# A nanobody against a helical surface of quinol monooxygenase YgiN

A histidine projecting from a helix marked the site studied on quinol monooxygenase YgiN from Desulfocapsaceae. The binder was a 119-residue nanobody, and each variant was made from the best design so far, called the parent. All structures and binding effects described here came from computational prediction, and none from laboratory measurement.

Target sequence: MTENNASEHTTAITVLWEYIVRDGYLDQFLQAYASDGTWAELFRKHPGYLKTELIRDSSNPNRFITIDHWVSLPAYSTMKHLSRNEYKSMDEHCEKFTVDENYIGVFAQLTDRQQP

Starting nanobody: QVQLQESGGGLVQAGGSLRLSCAASGSNFSLLTMGWYRQAPGKLRELVAAIMAFDITDYADSVKGRFTISRDNAKNTVYLQMNSLKAEDTAVYYCNARDILGPSGAEYWGQGTQVTVSS

Computed backbone of the complex, before any changes:
């Protein structure tokens, strides 16, 4: 049994999503998903949100990844619960901007060299 | 892909108690946000209580101090202990699960169990 669950409870995490943007919807996608976009505005209302990064595939200009930074898994979980109705409404609105949305996962800071 | 089965509903007199149970099938139960919602005829479905990963809880104001949500991760089961029941608590109670590690929209509902509080 590893100690990873305890580390994930107390350490910063990132949430990664992949998107394939629908032709003609790039501007709307960017307004929602950029680091200062509508999603970031929602998350900023909640304790423990750090920032969002939006990165673009150099080989496929319609492919993007968001990287959402949170202080901990509980902080992220609490945001998803407390904002559940607004999150759902915004998610449904934003679905039309993309042809594909792929959840990559939740990742924790590695602690192997810096933690005894 | 979570399936939810509620039990424990029924008829009870005002001031009485009931305990609802919701068994979840599927993996990663301890990482689900489990909740109870209720809906009375002609009203919108409303949150009653939720228990998040790491046992962080949230309660509707109308039930604070009377209802307690808890979970048993070994049994993949969430409970709602309902004390000091009032006629206003009469509703269909629905178990809900949200997977915090899953894709957007990963939400699951049970079929509901009736709670009726008589005066």
């Amino acid at each position: 049994m590893t100690e990873n669950n305890a580390s994930e409870h107390t350490t910063a995490i990132t949430v990664l999503w992949e998107y394939i943007v629908r032709d003609g919807y790039l501007d709307q996608f960017l307004q929602a998903y950029a680091s200062d976009g509508t999603w970031a505005e929602l998350f900023r209302k909640h304790p423990g949100y750090l920032k969002t990064e939006l990165i673009r595939d150099s080989s496929n200009p319609n492919r993007f990844i968001t990287i959402d930074h949170w202080v901990s898994l509980p902080a992220y979980s609490t945001m998803k619960h407390l904002s559940r109705n607004e999150y759902k409404s915004m998610d449904e609105h934003c679905e039309k901007f993309t042809v594909d949305e792929n959840y990559i996962g939740v990742f924790a800071q590695l602690t192997d060299r810096q933690q005894p | 892909q979570v399936q939810l089965q509620e039990s424990g509903g029924g008829l009870v007199q005002a001031g009485g108690s009931l305990r609802l149970s919701c068994a979840a099938s599927g993996s990663n139960f301890s990482l689900l946000t489990m909740g109870w919602y209720r809906q009375a005829p002609g009203k919108l479905r409303e949150l009653v209580a939720a228990i998040m990963a790491f046992d962080i809880t949230d309660y509707a104001d109308s039930v604070k101090g009377r209802f307690t949500i808890s979970r048993d991760n070994a049994k993949n089961t969430v409970y709602l202990q309902m004390n000091s029941l009032k006629a206003e608590d009469t509703a269909v109670y629905y178990c809900n699960a949200r997977d915090i590690l899953g894709p957007s929209g990963a939400e699951y509902w049970g079929q509901g169990t009736q709670v009726t509080v008589s005066s």

Numbering runs sequentially along each chain and follows no antibody scheme. In the starting model, the histidine, target H81, lay against binder L47, M52 and D58, and formed a hydrogen bond with D58. Binder F54 in CDR2 covered target H9, L73 and P74, while CDR3 reached from the helical surface to target strand residues W17, Y103 and V106.

## CDR2 and its neighbouring loops

With D99→E and E107→D in CDR3, predicted binding was essentially unchanged relative to the parent, which was retained. Neither original residue had a steady target contact. E99 only grazed target K80 and D107 stayed free, although binder L101 lost its backbone hydrogen bond to target Y103.

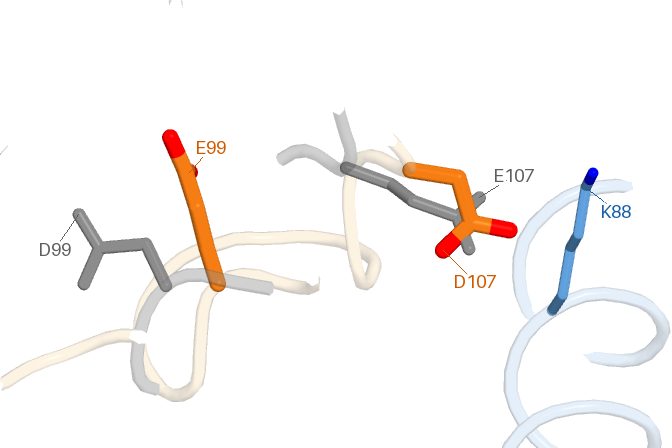
D99→E and E107→D with target K88, showing old side chains in gray, new ones in orange and target residues in blue. The close-ups each come from a single predicted structure, whose polar contacts are dashed; only those that persist from model to model count as bonds in the text.

For D58→E in CDR2, the modelled consequence was a large loss in complex formation. The aspartate had hydrogen-bonded to target H81, whereas the variant could not be placed reliably. Since the charge was conserved, the extra methylene probably spoiled a closely fitted geometry.

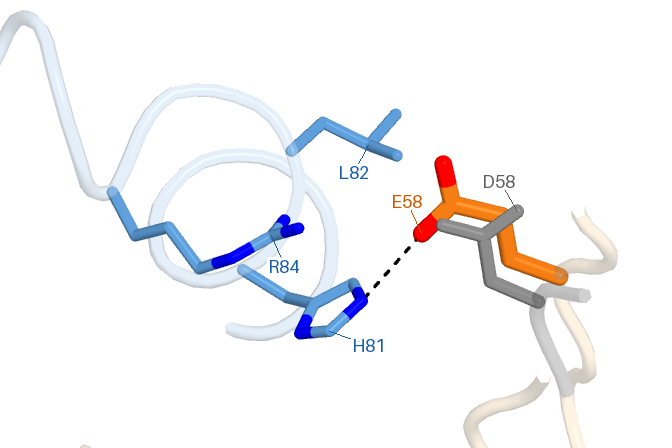
D58→E with target H81, L82 and R84.

The swaps T33→H in CDR1 and L101→M in CDR3 reduced predicted affinity. T33 had brushed target S77 and H81, while L101 had rested on V106 and bonded through its backbone to Y103. No dependable binding mode emerged, and either the bulkier histidine or the more flexible methionine could have been responsible.

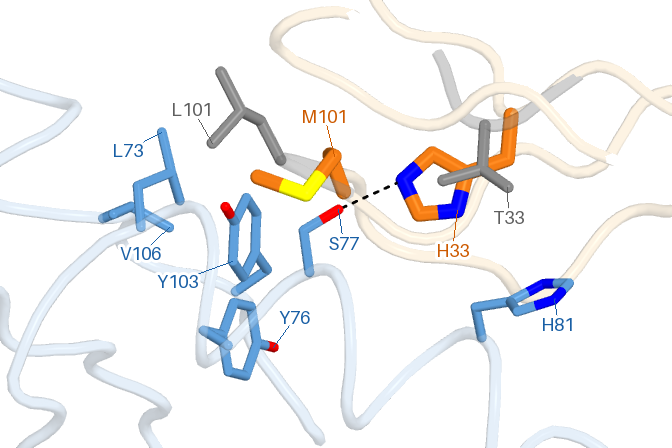
T33→H and L101→M with target L73, Y76, S77, H81, Y103 and V106.

The computed outcome of A53→S in CDR2 was no real change in binding, so alanine stayed. Both residues only skimmed target S77, suggesting that the added hydroxyl found no useful partner.

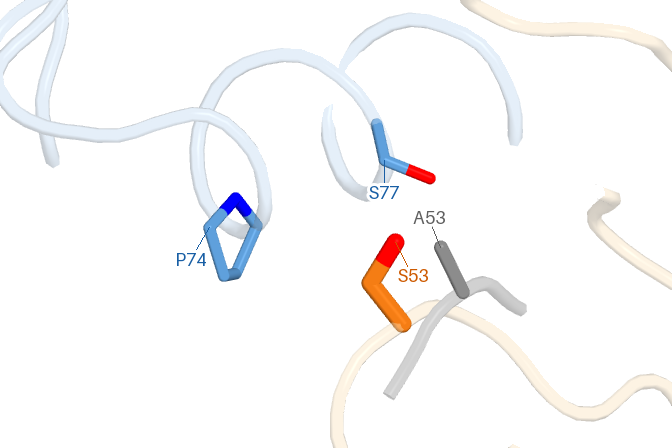
A53→S with target P74 and S77.

With A50→Q and F54→I in CDR2, predicted binding weakened greatly relative to the parent. A50 had lain at the edge of target H81 and F54 across H9, L73 and P74, but the variant had no convincing placement. Crowding by glutamine or a poor fit of the β-branched isoleucine might explain this.

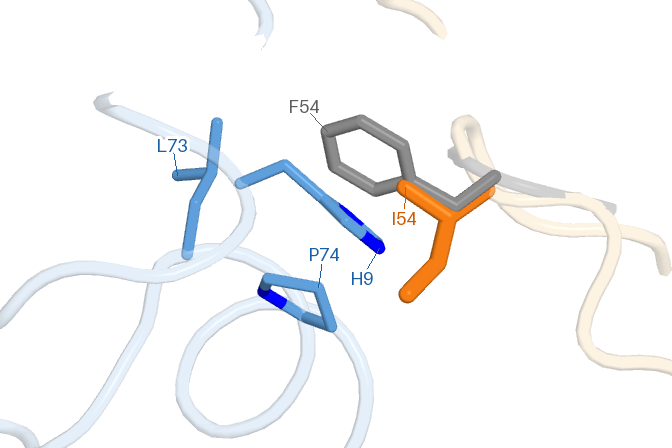
F54→I, laid onto the parent's pose, with target H9, L73 and P74.

For F54→H and D58→H, the expected consequence was a large loss in complex formation, and the binding orientation became uncertain. One swap brought a more polar ring to target L73 and P74, and the other removed the carboxylate partner of H81. Their effects could not be separated.

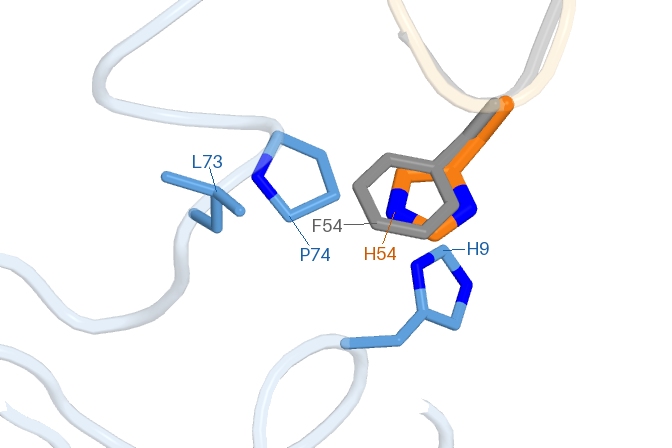
F54→H, superposed on the parent's pose, with target H9, L73 and P74.

## The helical face from L73 to R84

The CDR3 swaps R98→K and D99→Q reduced modelled affinity. Lysine kept a positive charge near target R84 but lost the arginine's packing against it, and position 99 remained out of contact. Elsewhere, binder Y37 and L101 lost their hydrogen bonds to target R84 and Y103, and binder L47 came away from H81.

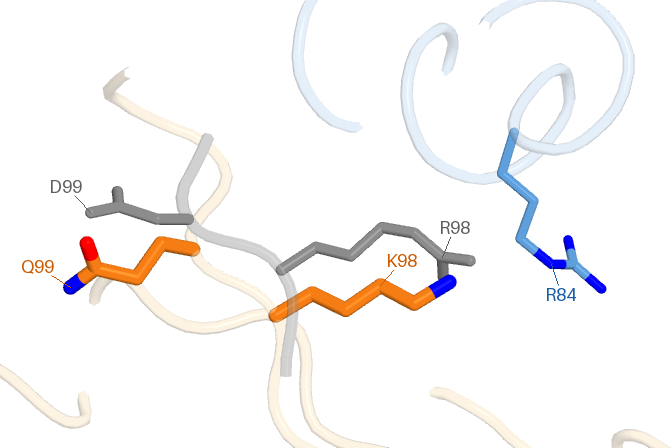
R98→K and D99→Q with target R84.

The outcome of R98→E and I100→V was a predicted gain in binding, and this variant became the parent. E98 only grazed target K80, but the charge reversal plausibly relieved repulsion from R84. The smaller V100 still lay against target L73 and S77 and added a backbone hydrogen bond to K80. Binder T33 also bonded to target S77, while A50 and S104 settled against target H81 and Y87, respectively. Neither swap was tested alone.

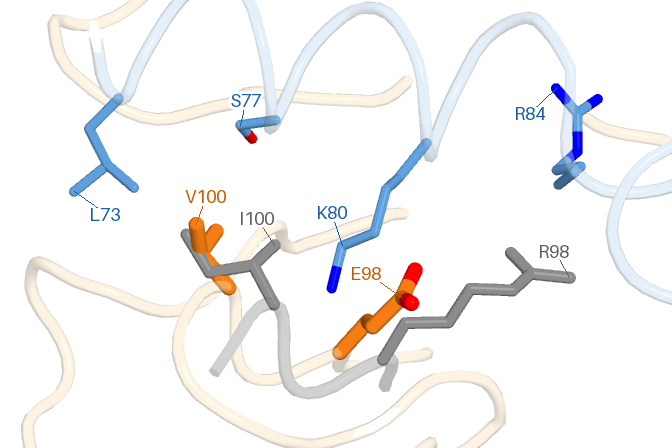
R98→E and I100→V with target L73, S77, K80 and R84.

With A50→H, computed binding weakened sharply relative to the new parent. Alanine had fitted directly against target H81, and the variant had no reliable placement. Taken with the earlier glutamine variant, this suggested room for only a small side chain.

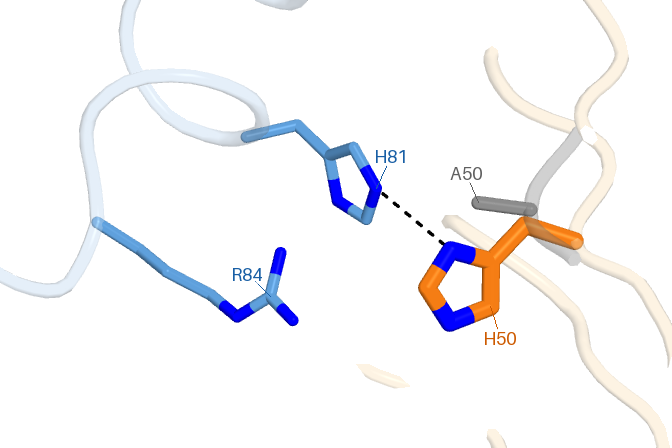
A50→H with target H81 and R84.

For I56→V in CDR2 and the reversion V100→I, the predicted consequence was a loss in complex formation. Position 56 kept a marginal contact with target T78 but gave up another with P74. I100 still met target L73 and S77 but lacked the backbone bond to K80, hinting that valine let the loop sit more favorably.

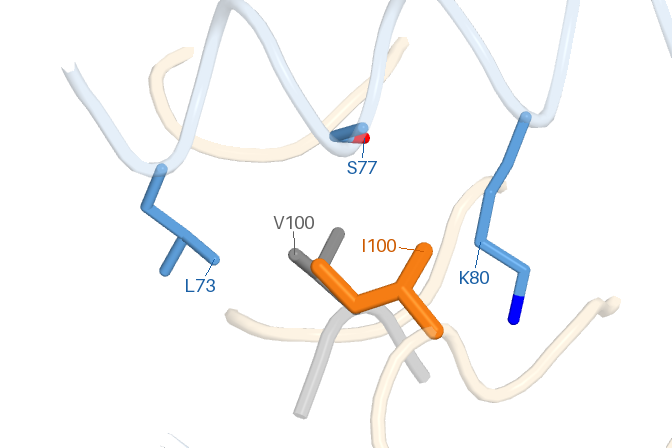
V100→I with target L73, S77 and K80.

## The strand surface and the patch around P74

The swaps A53→L in CDR2 and S104→P in CDR3 enhanced predicted affinity, and both were carried forward. Leucine reached the nonpolar target residues L73 and P74. Proline gave up serine's hydrogen bond to target Y87 but lay against both W17 and Y87, aromatic partners well suited to its ring. Binder G102 gained a backbone bond to target Y103. Together these gains apparently outweighed the loss of further hydrogen bonds from binder T33 and Y37.

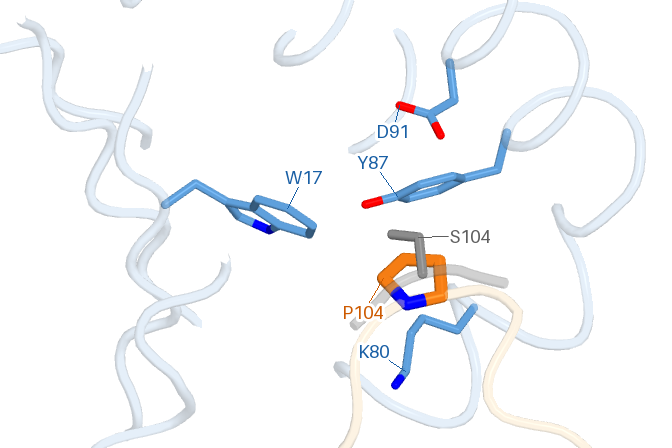
S104→P with target W17, K80, Y87 and D91.

The modelled outcome of D99→P was no real change in binding, and the swap was not kept. Proline, like aspartate, scarcely reached target K80. Binder Y37 recovered its bond to target R84 without evident benefit.

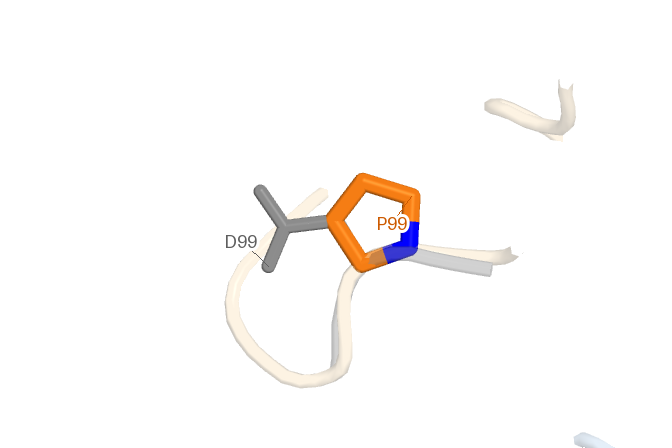
D99→P, with no target residue near enough to be drawn.

With D58→Q and L101→F, predicted binding weakened greatly relative to the parent. Glutamine retained a hydrogen bond to target H81 and contact with L82, but lost the charge and the packing against H81. Phenylalanine preserved leucine's contacts with target L73, V106 and Y103. Target R84 even gained a hydrogen bond from binder Y37 and a salt bridge with E107. The contacts therefore explained the size of the loss poorly, although position 58 had been sensitive before.

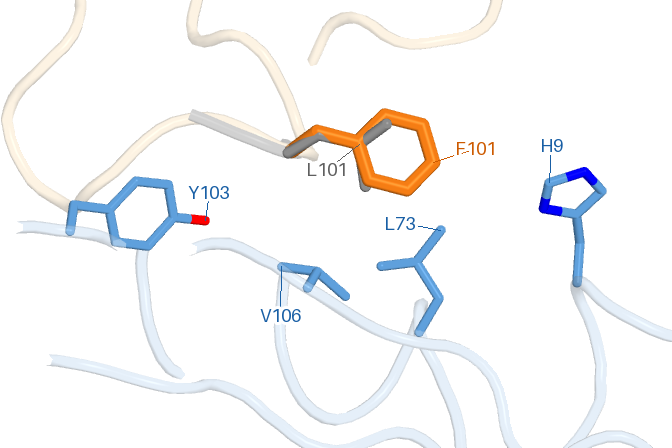
L101→F with target H9, L73, Y103 and V106.

For G102→Q and P103→F in CDR3, the computed consequence was a loss in complex formation. Glycine's backbone bonds to target K80 and Y103 disappeared, and binder F103 touched target Y103 but, unlike proline, missed W17. Binder V100 shifted its backbone bond from K80 to Y103, and L101 lost its own. This rearrangement suggested that the glycine–proline pair had shaped the turn.

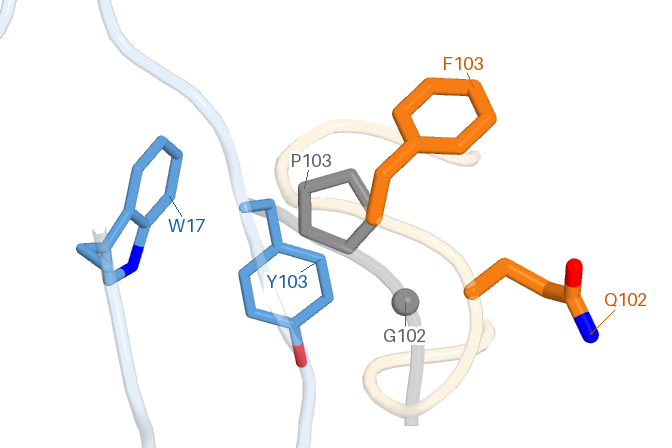
G102→Q and P103→F with target W17 and Y103.

The swaps L31→P in CDR1 and L53→M in CDR2 reduced expected affinity. Proline lost a faint contact with target L73, whereas methionine kept L73 and P74 and added H9. These contacts offered little explanation, though proline may have distorted CDR1.

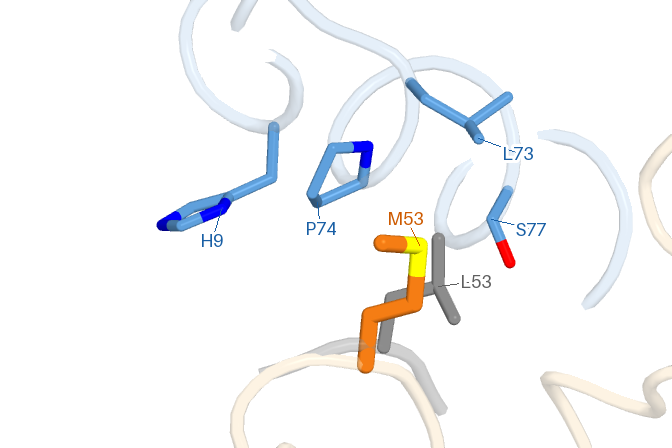
L53→M with target H9, L73, P74 and S77.

The outcome of F54→L in CDR2 was a predicted gain in binding, and the swap was kept. In the parent, phenylalanine had rested only on target P74, whereas leucine engaged both H9 and P74. The smaller side chain may have fitted better beside binder L53.

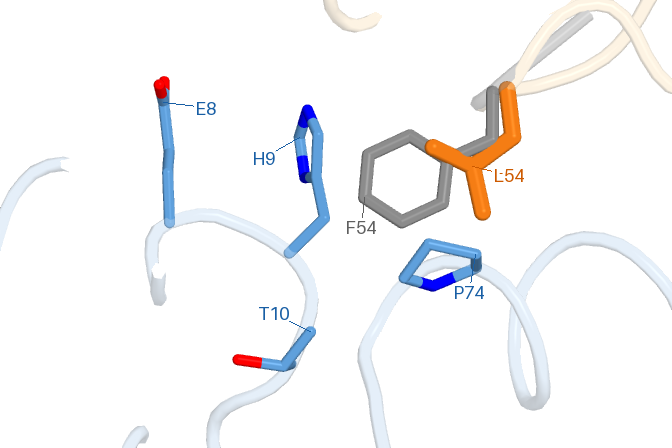
F54→L with target E8, H9, T10 and P74.

## The interface as a whole

That variant was the best overall, carrying A53→L, F54→L, R98→E, I100→V and S104→P. It was predicted to bind far better than the starting nanobody, with a confidently modelled interface.

Final nanobody: QVQLQESGGGLVQAGGSLRLSCAASGSNFSLLTMGWYRQAPGKLRELVAAIMLLDITDYADSVKGRFTISRDNAKNTVYLQMNSLKAEDTAVYYCNAEDVLGPPGAEYWGQGTQVTVSS

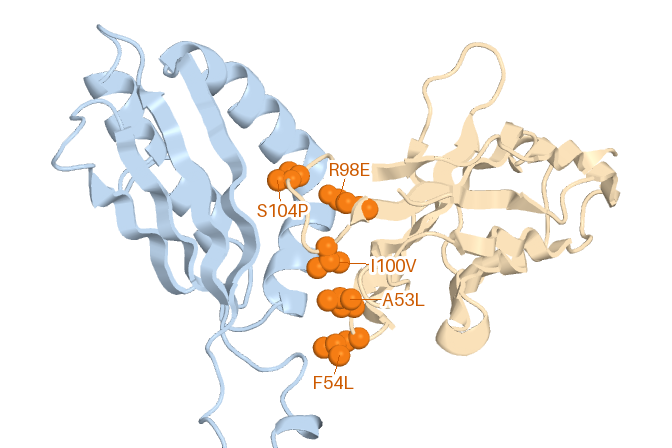
The final complex, with the target in pale blue, the binder in pale orange and side chains that differ from the start as orange spheres.

The predictions favored a close enclosure of target H81 by binder L47, M52, a small A50 and the short carboxylate of D58. They favored leucines at binder positions 53 and 54 over target H9, L73 and P74. In CDR3, they preferred an acidic residue at 98 paired with a compact valine at 100, near the basic target residues K80 and R84. Binder L101, G102, P103 and P104 then supplied backbone hydrogen bonds and nonpolar contact across target W17, Y87, Y103 and V106, while position 99 tolerated glutamate or proline.

The clearest changes to avoid were enlarging position 50 and replacing D58. On the weaker evidence of paired swaps, the predictions also disfavored a positive charge at 98 and disruption of the glycine–proline turn.